Interviewer: The site in question, on the ribosome hibernation promoting factor from Burkholderiaceae, has a phenylalanine set among mostly polar and charged neighbours.

The target sequence is: MNVQLSGHHVEVTPAIRDYLTEKLSRVRRHFDQVIDIHATFSVERSFQKAALRLHVKGHDFQAEDVENDLYAAIDLVVDKLDKQVLKYKNKNQEHHSDLKRQTA

The starting design, a 76-residue minibinder, is: SPEPFDYEWFFEMLMAVFGPTEELMRAEEEYKGSSSERERRRIFRRLLEALLRENAGNERRRRILEKARRVLEAAQ

How do they meet?

Designer: The structures and outcomes here all come from a model, so they are plausible but untested predictions. The binder's first and fourth helices flank that phenylalanine, target F47, while its N-terminal loop lies by target E44 and R45.

Interviewer: The first candidate is A68→M, in the binder's fourth helix. What happens?

Designer: Computed binding goes down. Like alanine, methionine only grazes target F47. Meanwhile binder E3 loses its salt bridge to target R45, and binder A16 its backbone hydrogen bond to target K80, which may explain the loss.

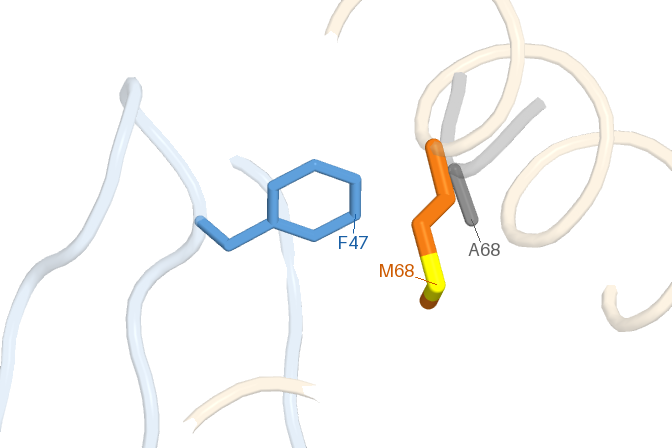
Binder A68→M beside target F47, with the old side chain gray, the new one orange and target residues blue. Throughout, dashed lines are the polar contacts of just the one model drawn; the text follows the consensus of the predictions, so the two can differ.

Interviewer: And R60→E, on the same helix?

Designer: A large predicted loss. Arginine forms salt bridges with target D65 and E67 and a hydrogen bond to the backbone of V66. Glutamate would probably repel those acids, and the model finds no reliable binding arrangement.

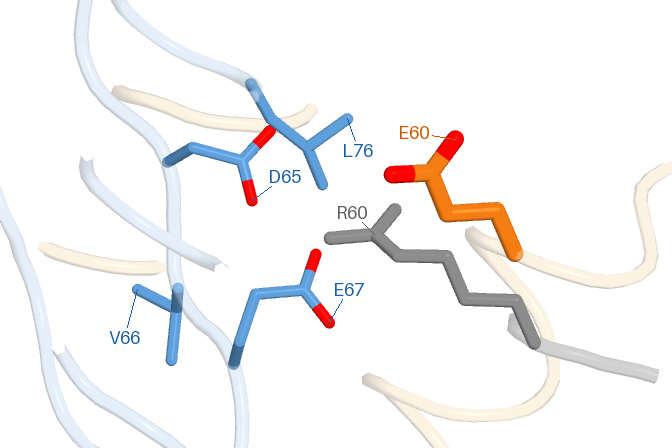
Binder R60→E with target D65, V66, E67 and L76.

Interviewer: What about A16→Y, in the first helix?

Designer: That is expected to hurt badly. Alanine rests against target E64, with a backbone hydrogen bond to K80. With tyrosine the binder cannot be placed with confidence, perhaps because the ring needs too much room.

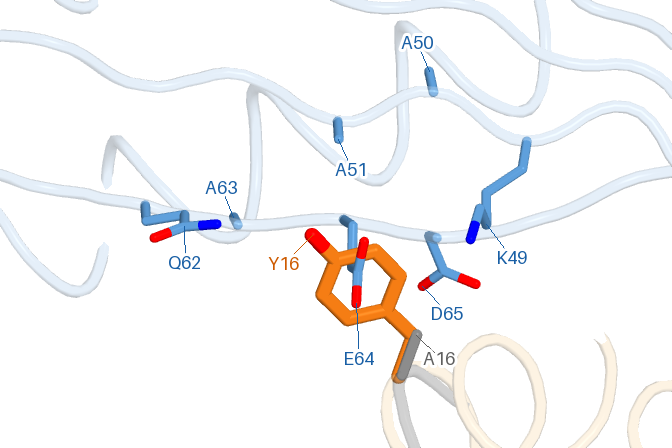
Binder A16→Y, laid onto the earlier design's pose, near target K49, E64 and D65.

Interviewer: How does D6→N fare in the N-terminal loop?

Designer: Computed binding goes up. Aspartate puts a negative charge near target E44, whereas the similarly sized, neutral asparagine settles against it. Relieving that repulsion probably outweighs binder F10 losing contact with target R45. This becomes the working design.

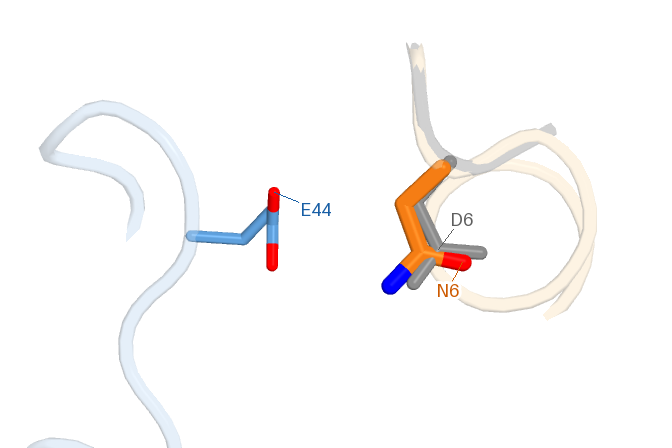
Binder D6→N beside target E44.

Interviewer: What does M13→A do in the first helix?

Designer: It brings a predicted gain and joins the working design. Methionine lies against target F47 and V66, while alanine only brushes K49 and V66. Reduced contact doesn't explain the gain, though a smaller residue may let the helix sit more comfortably.

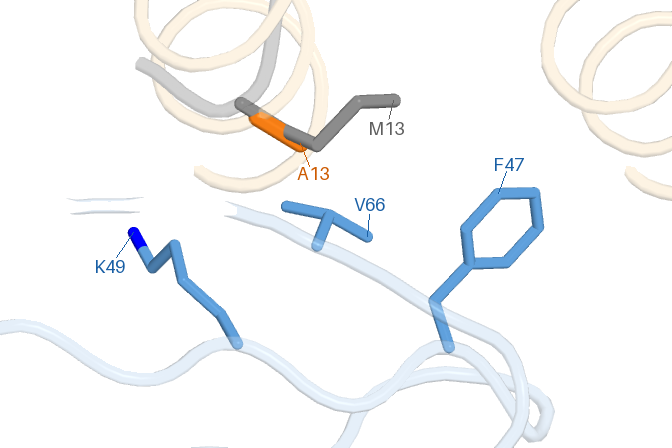
Binder M13→A with target F47, K49 and V66.

Interviewer: And S1→A, at the binder's tip?

Designer: Computed binding is essentially unchanged. Neither residue makes lasting contact with the target, and serine stays.

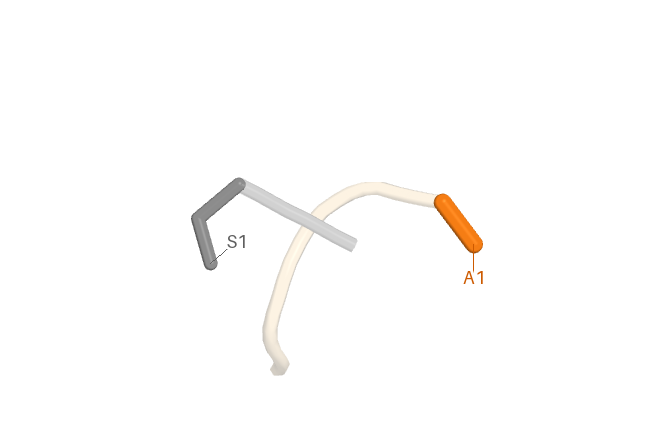
Binder S1→A, with the old binder laid onto the new pose and no target residue close enough to draw.

Interviewer: What comes of K67→L, in the fourth helix?

Designer: Computed binding drops sharply. Lysine hydrogen-bonds to target S46, including its backbone, and N68, and lies against F47. Leucine still touches S46 and N68, but its side chain cannot form hydrogen bonds. Binder E3 also loses its backbone bond to target R45. Neighbouring binder residues pick up packing contacts, apparently too little to compensate.

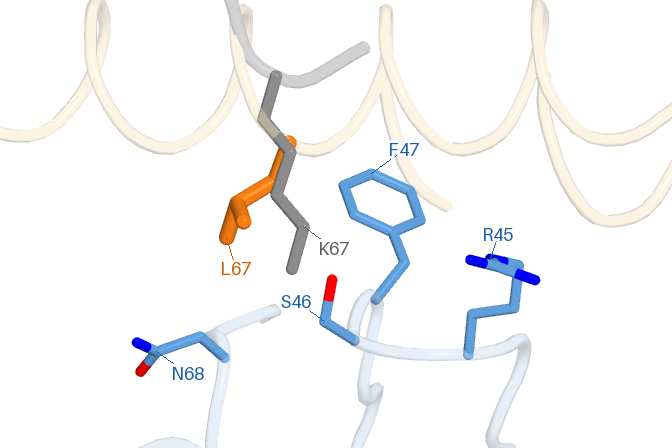
Binder K67→L with target R45, S46, F47 and N68.

Interviewer: How about I64→V, a turn earlier?

Designer: It is expected to hurt. Isoleucine lightly touches target F47 and V66, and the shorter valine reaches only F47. Such faint contacts explain little, but the space may need the larger side chain.

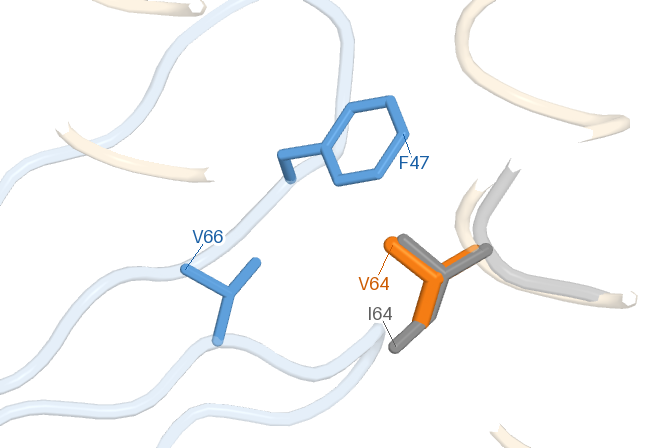
Binder I64→V with target F47 and V66.

Interviewer: What does A68→M do on the current working design?

Designer: This time it gives a predicted gain, and it is kept. Methionine now makes solid contact with target F47, which alanine only skims. Binder A16 also meets target D65, though binder K67 stops packing against target S46. The design now carries D6→N and M13→A. Removing the other methionine from beside F47 may have made room, but no candidate separates those two mutations' effects on this one.

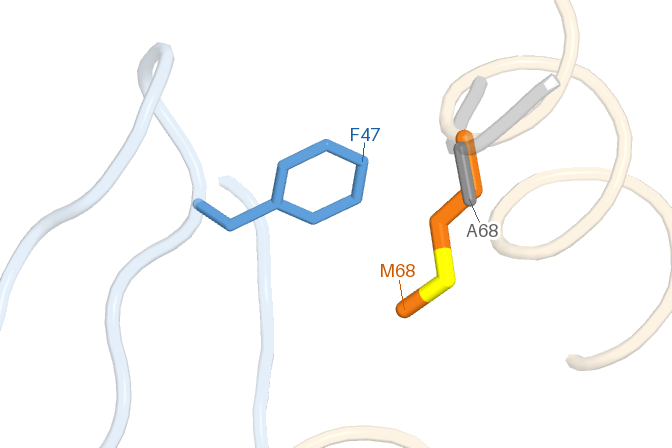
Binder A68→M in the updated design, beside target F47.

Interviewer: And A16→L, in the first helix?

Designer: A predicted loss. Leucine keeps alanine's contacts with target E64 and D65, but the backbone hydrogen bond to K80 disappears, and binder W9 stops packing against target S42 and V43. As with tyrosine, bulk seems to be the trouble.

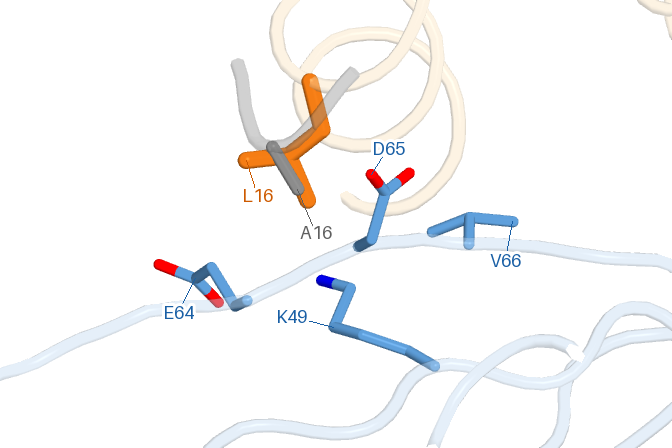
Binder A16→L with target K49, E64, D65 and V66.

Interviewer: Where does I64→L leave things?

Designer: Computed binding holds about level. Leucine trades isoleucine's light touches on target F47, V66 and E67 for firmer contact with F47 alone. Taken with valine, this suggests size matters more than branching. Isoleucine stays.

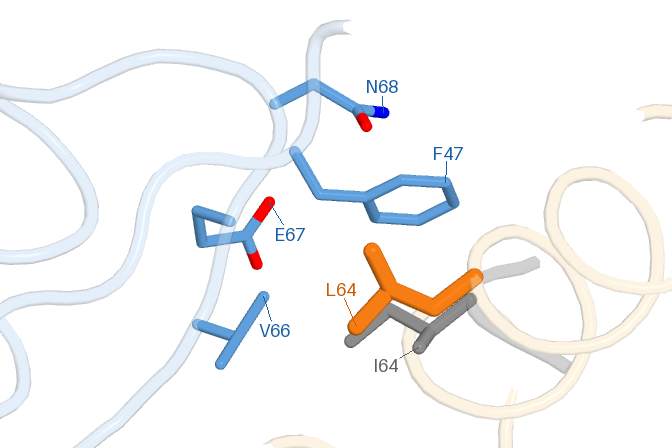
Binder I64→L with target F47, V66, E67 and N68.

Interviewer: What happens with A13→F?

Designer: The predicted loss is large. Alanine just reaches target V66, and with phenylalanine no dependable complex emerges. The rigid ring probably crowds this part of the interface.

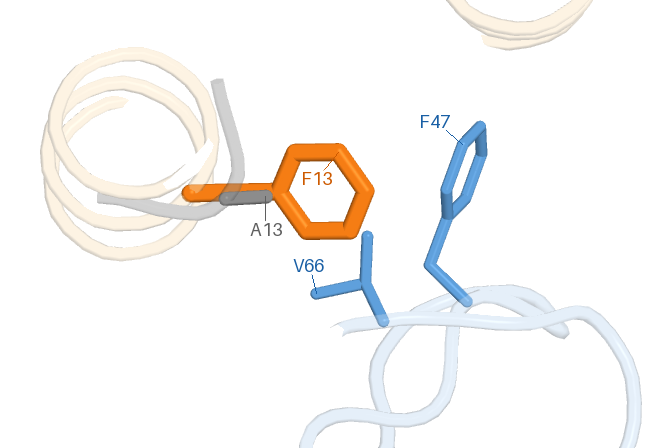
Binder A13→F with target F47 and V66.

Interviewer: And R60→L?

Designer: It is expected to hurt a great deal. Leucine touches target L76 but gives up the salt bridges to D65 and E67 and the hydrogen bond to V66. Binder R61 pairs with target D65 instead, yet also comes near the positive target K80. Since both acidic and hydrophobic replacements fare poorly, arginine's charge and hydrogen bonding look important.

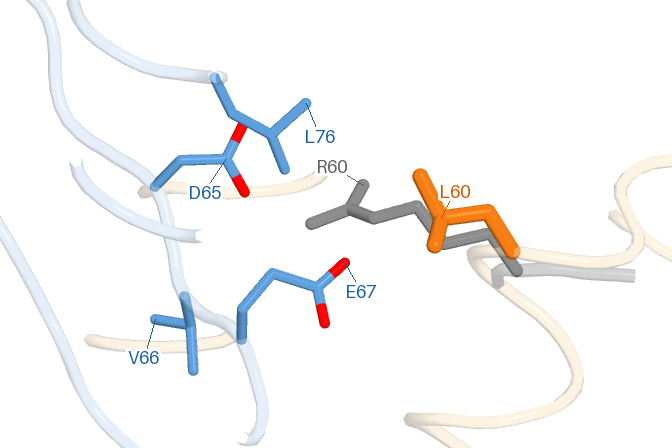
Binder R60→L with target D65, V66, E67 and L76.

Interviewer: What about the binder's M68→N?

Designer: Computed binding falls steeply. Methionine offers target F47 a flexible, nonpolar surface, which a short polar amide is unlikely to replace. The model is left unsure how the proteins fit together.

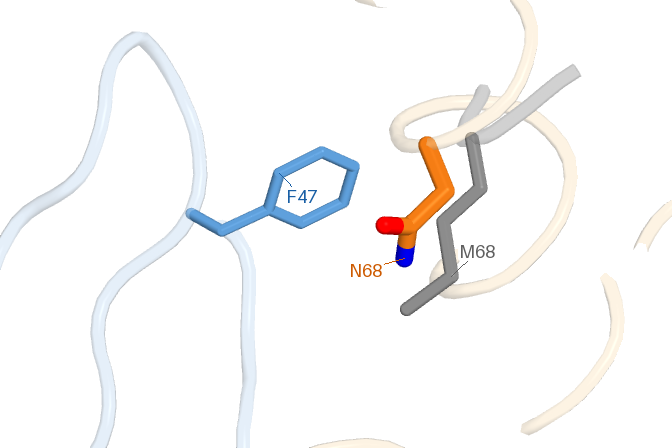
Binder M68→N beside target F47.

Interviewer: How does E3→D do in the N-terminal loop?

Designer: There is no clear predicted change. Both residues make the backbone hydrogen bond to target R45. The shorter aspartate avoids glutamate's close approach to target E44, but binder W9 loses its packing against target S42, so the effects may cancel. Glutamate remains.

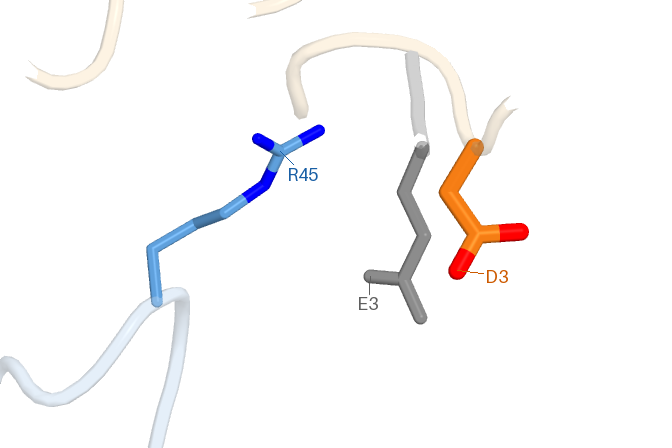
Binder E3→D beside target R45.

Interviewer: And A13→L?

Designer: That gives a heavy predicted loss. Leucine presses against target F47 and V66, where alanine hardly touches V66. But binder A16 loses target D65, and binder V17 loses target V66, as if the helix were pushed aside. Methionine, phenylalanine and leucine all trail alanine here, which points to limited space.

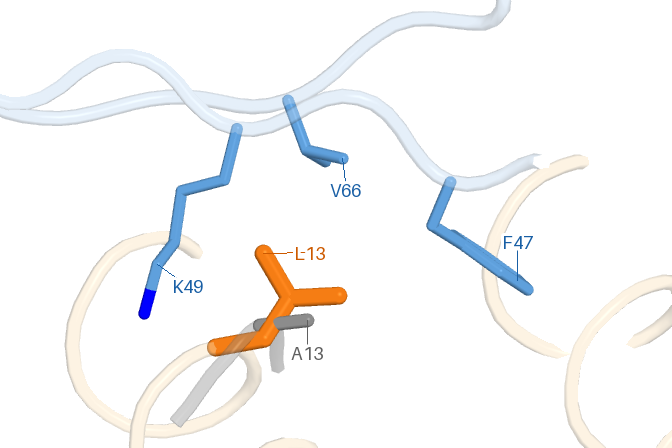
Binder A13→L with target F47, K49 and V66.

Interviewer: What does F5→K do in the loop?

Designer: Computed binding goes far down. Both side chains only skim target R45, so direct contact explains little. Binder E3 does lose its backbone hydrogen bond to that arginine. Phenylalanine may help shape the loop, or lysine's charge may be unwelcome near R45.

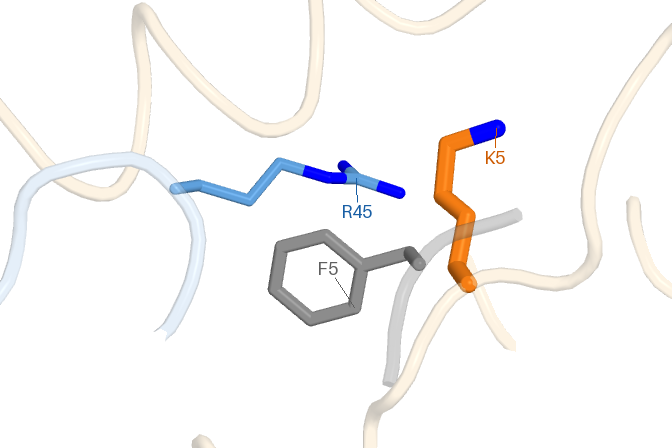
Binder F5→K beside target R45.

Interviewer: And N6→D, restoring the starting residue?

Designer: The reversal is expected to hurt. Aspartate keeps asparagine's contact with target E44 but puts two negative charges together again, which supports the earlier inference about repulsion.

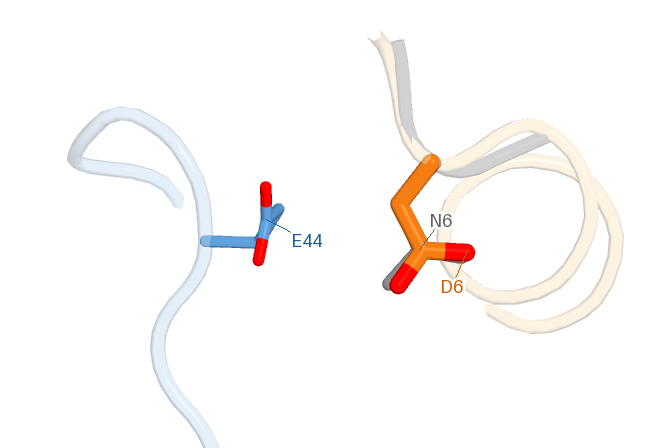
Binder N6→D beside target E44.

Interviewer: What about K67→R?

Designer: Computed binding stays about the same. Arginine loses lysine's hydrogen bonds to the side chain of target S46 and to N68, but keeps the bond to the S46 backbone and the contact with F47. Leucine keeps neither, so a long, positive hydrogen-bond donor seems to suit this spot. Lysine is retained.

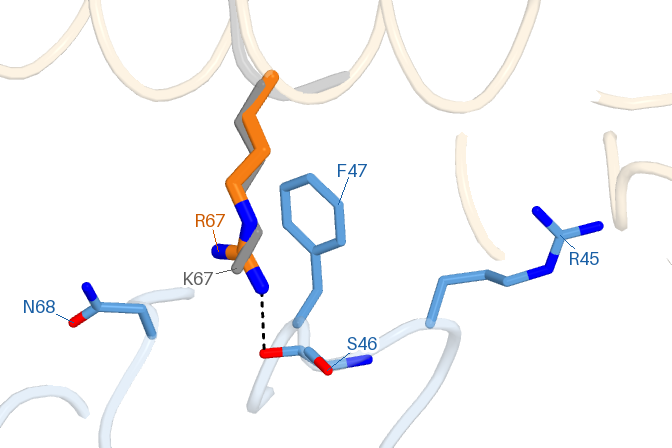
Binder K67→R with target R45, S46, F47 and N68.

Interviewer: Which design comes out best overall?

Designer: The one carrying D6→N, M13→A and A68→M. It shows a large predicted gain over the start, and its modelled interface is confident.

Its sequence is: SPEPFNYEWFFEALMAVFGPTEELMRAEEEYKGSSSERERRRIFRRLLEALLRENAGNERRRRILEKMRRVLEAAQ

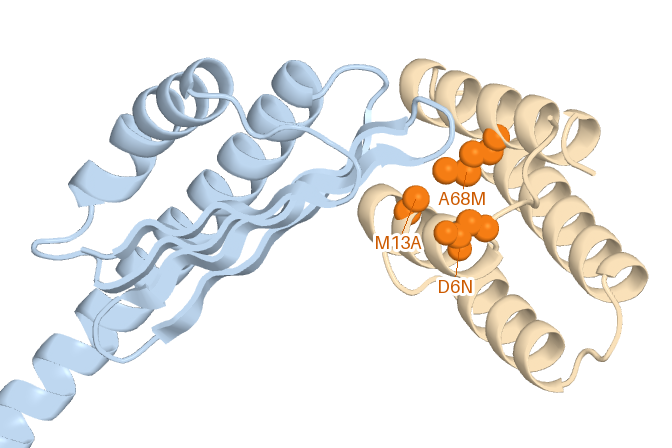
The final complex, with the target pale blue, the binder pale orange and side chains that differ from the start as orange spheres.

Interviewer: So what does this target want from a binder?

Designer: The predictions favor nonpolar side chains around target F47. Binder W9 and F10 supply them throughout, though neither is varied. M68 adds to them once position 6 is asparagine and 13 is alanine, and isoleucine or leucine suits position 64.

Around that patch, they favor arginine at binder 60 for target D65 and E67, a pairing R63 reinforces, and lysine or arginine at binder 67 for the target's S46 backbone. Binder E12 pairs with target K49. In the loop, they favor neutral asparagine at 6 and keeping F5, while positions 1 and 3 tolerate the small changes tried.

The things to avoid are bulk at binder 13 and 16, acids at 6 and 60, leucine at 60 or 67, valine at 64, lysine at 5 and asparagine at 68. Extra contact from one side chain is not expected to help if its neighbours lose theirs.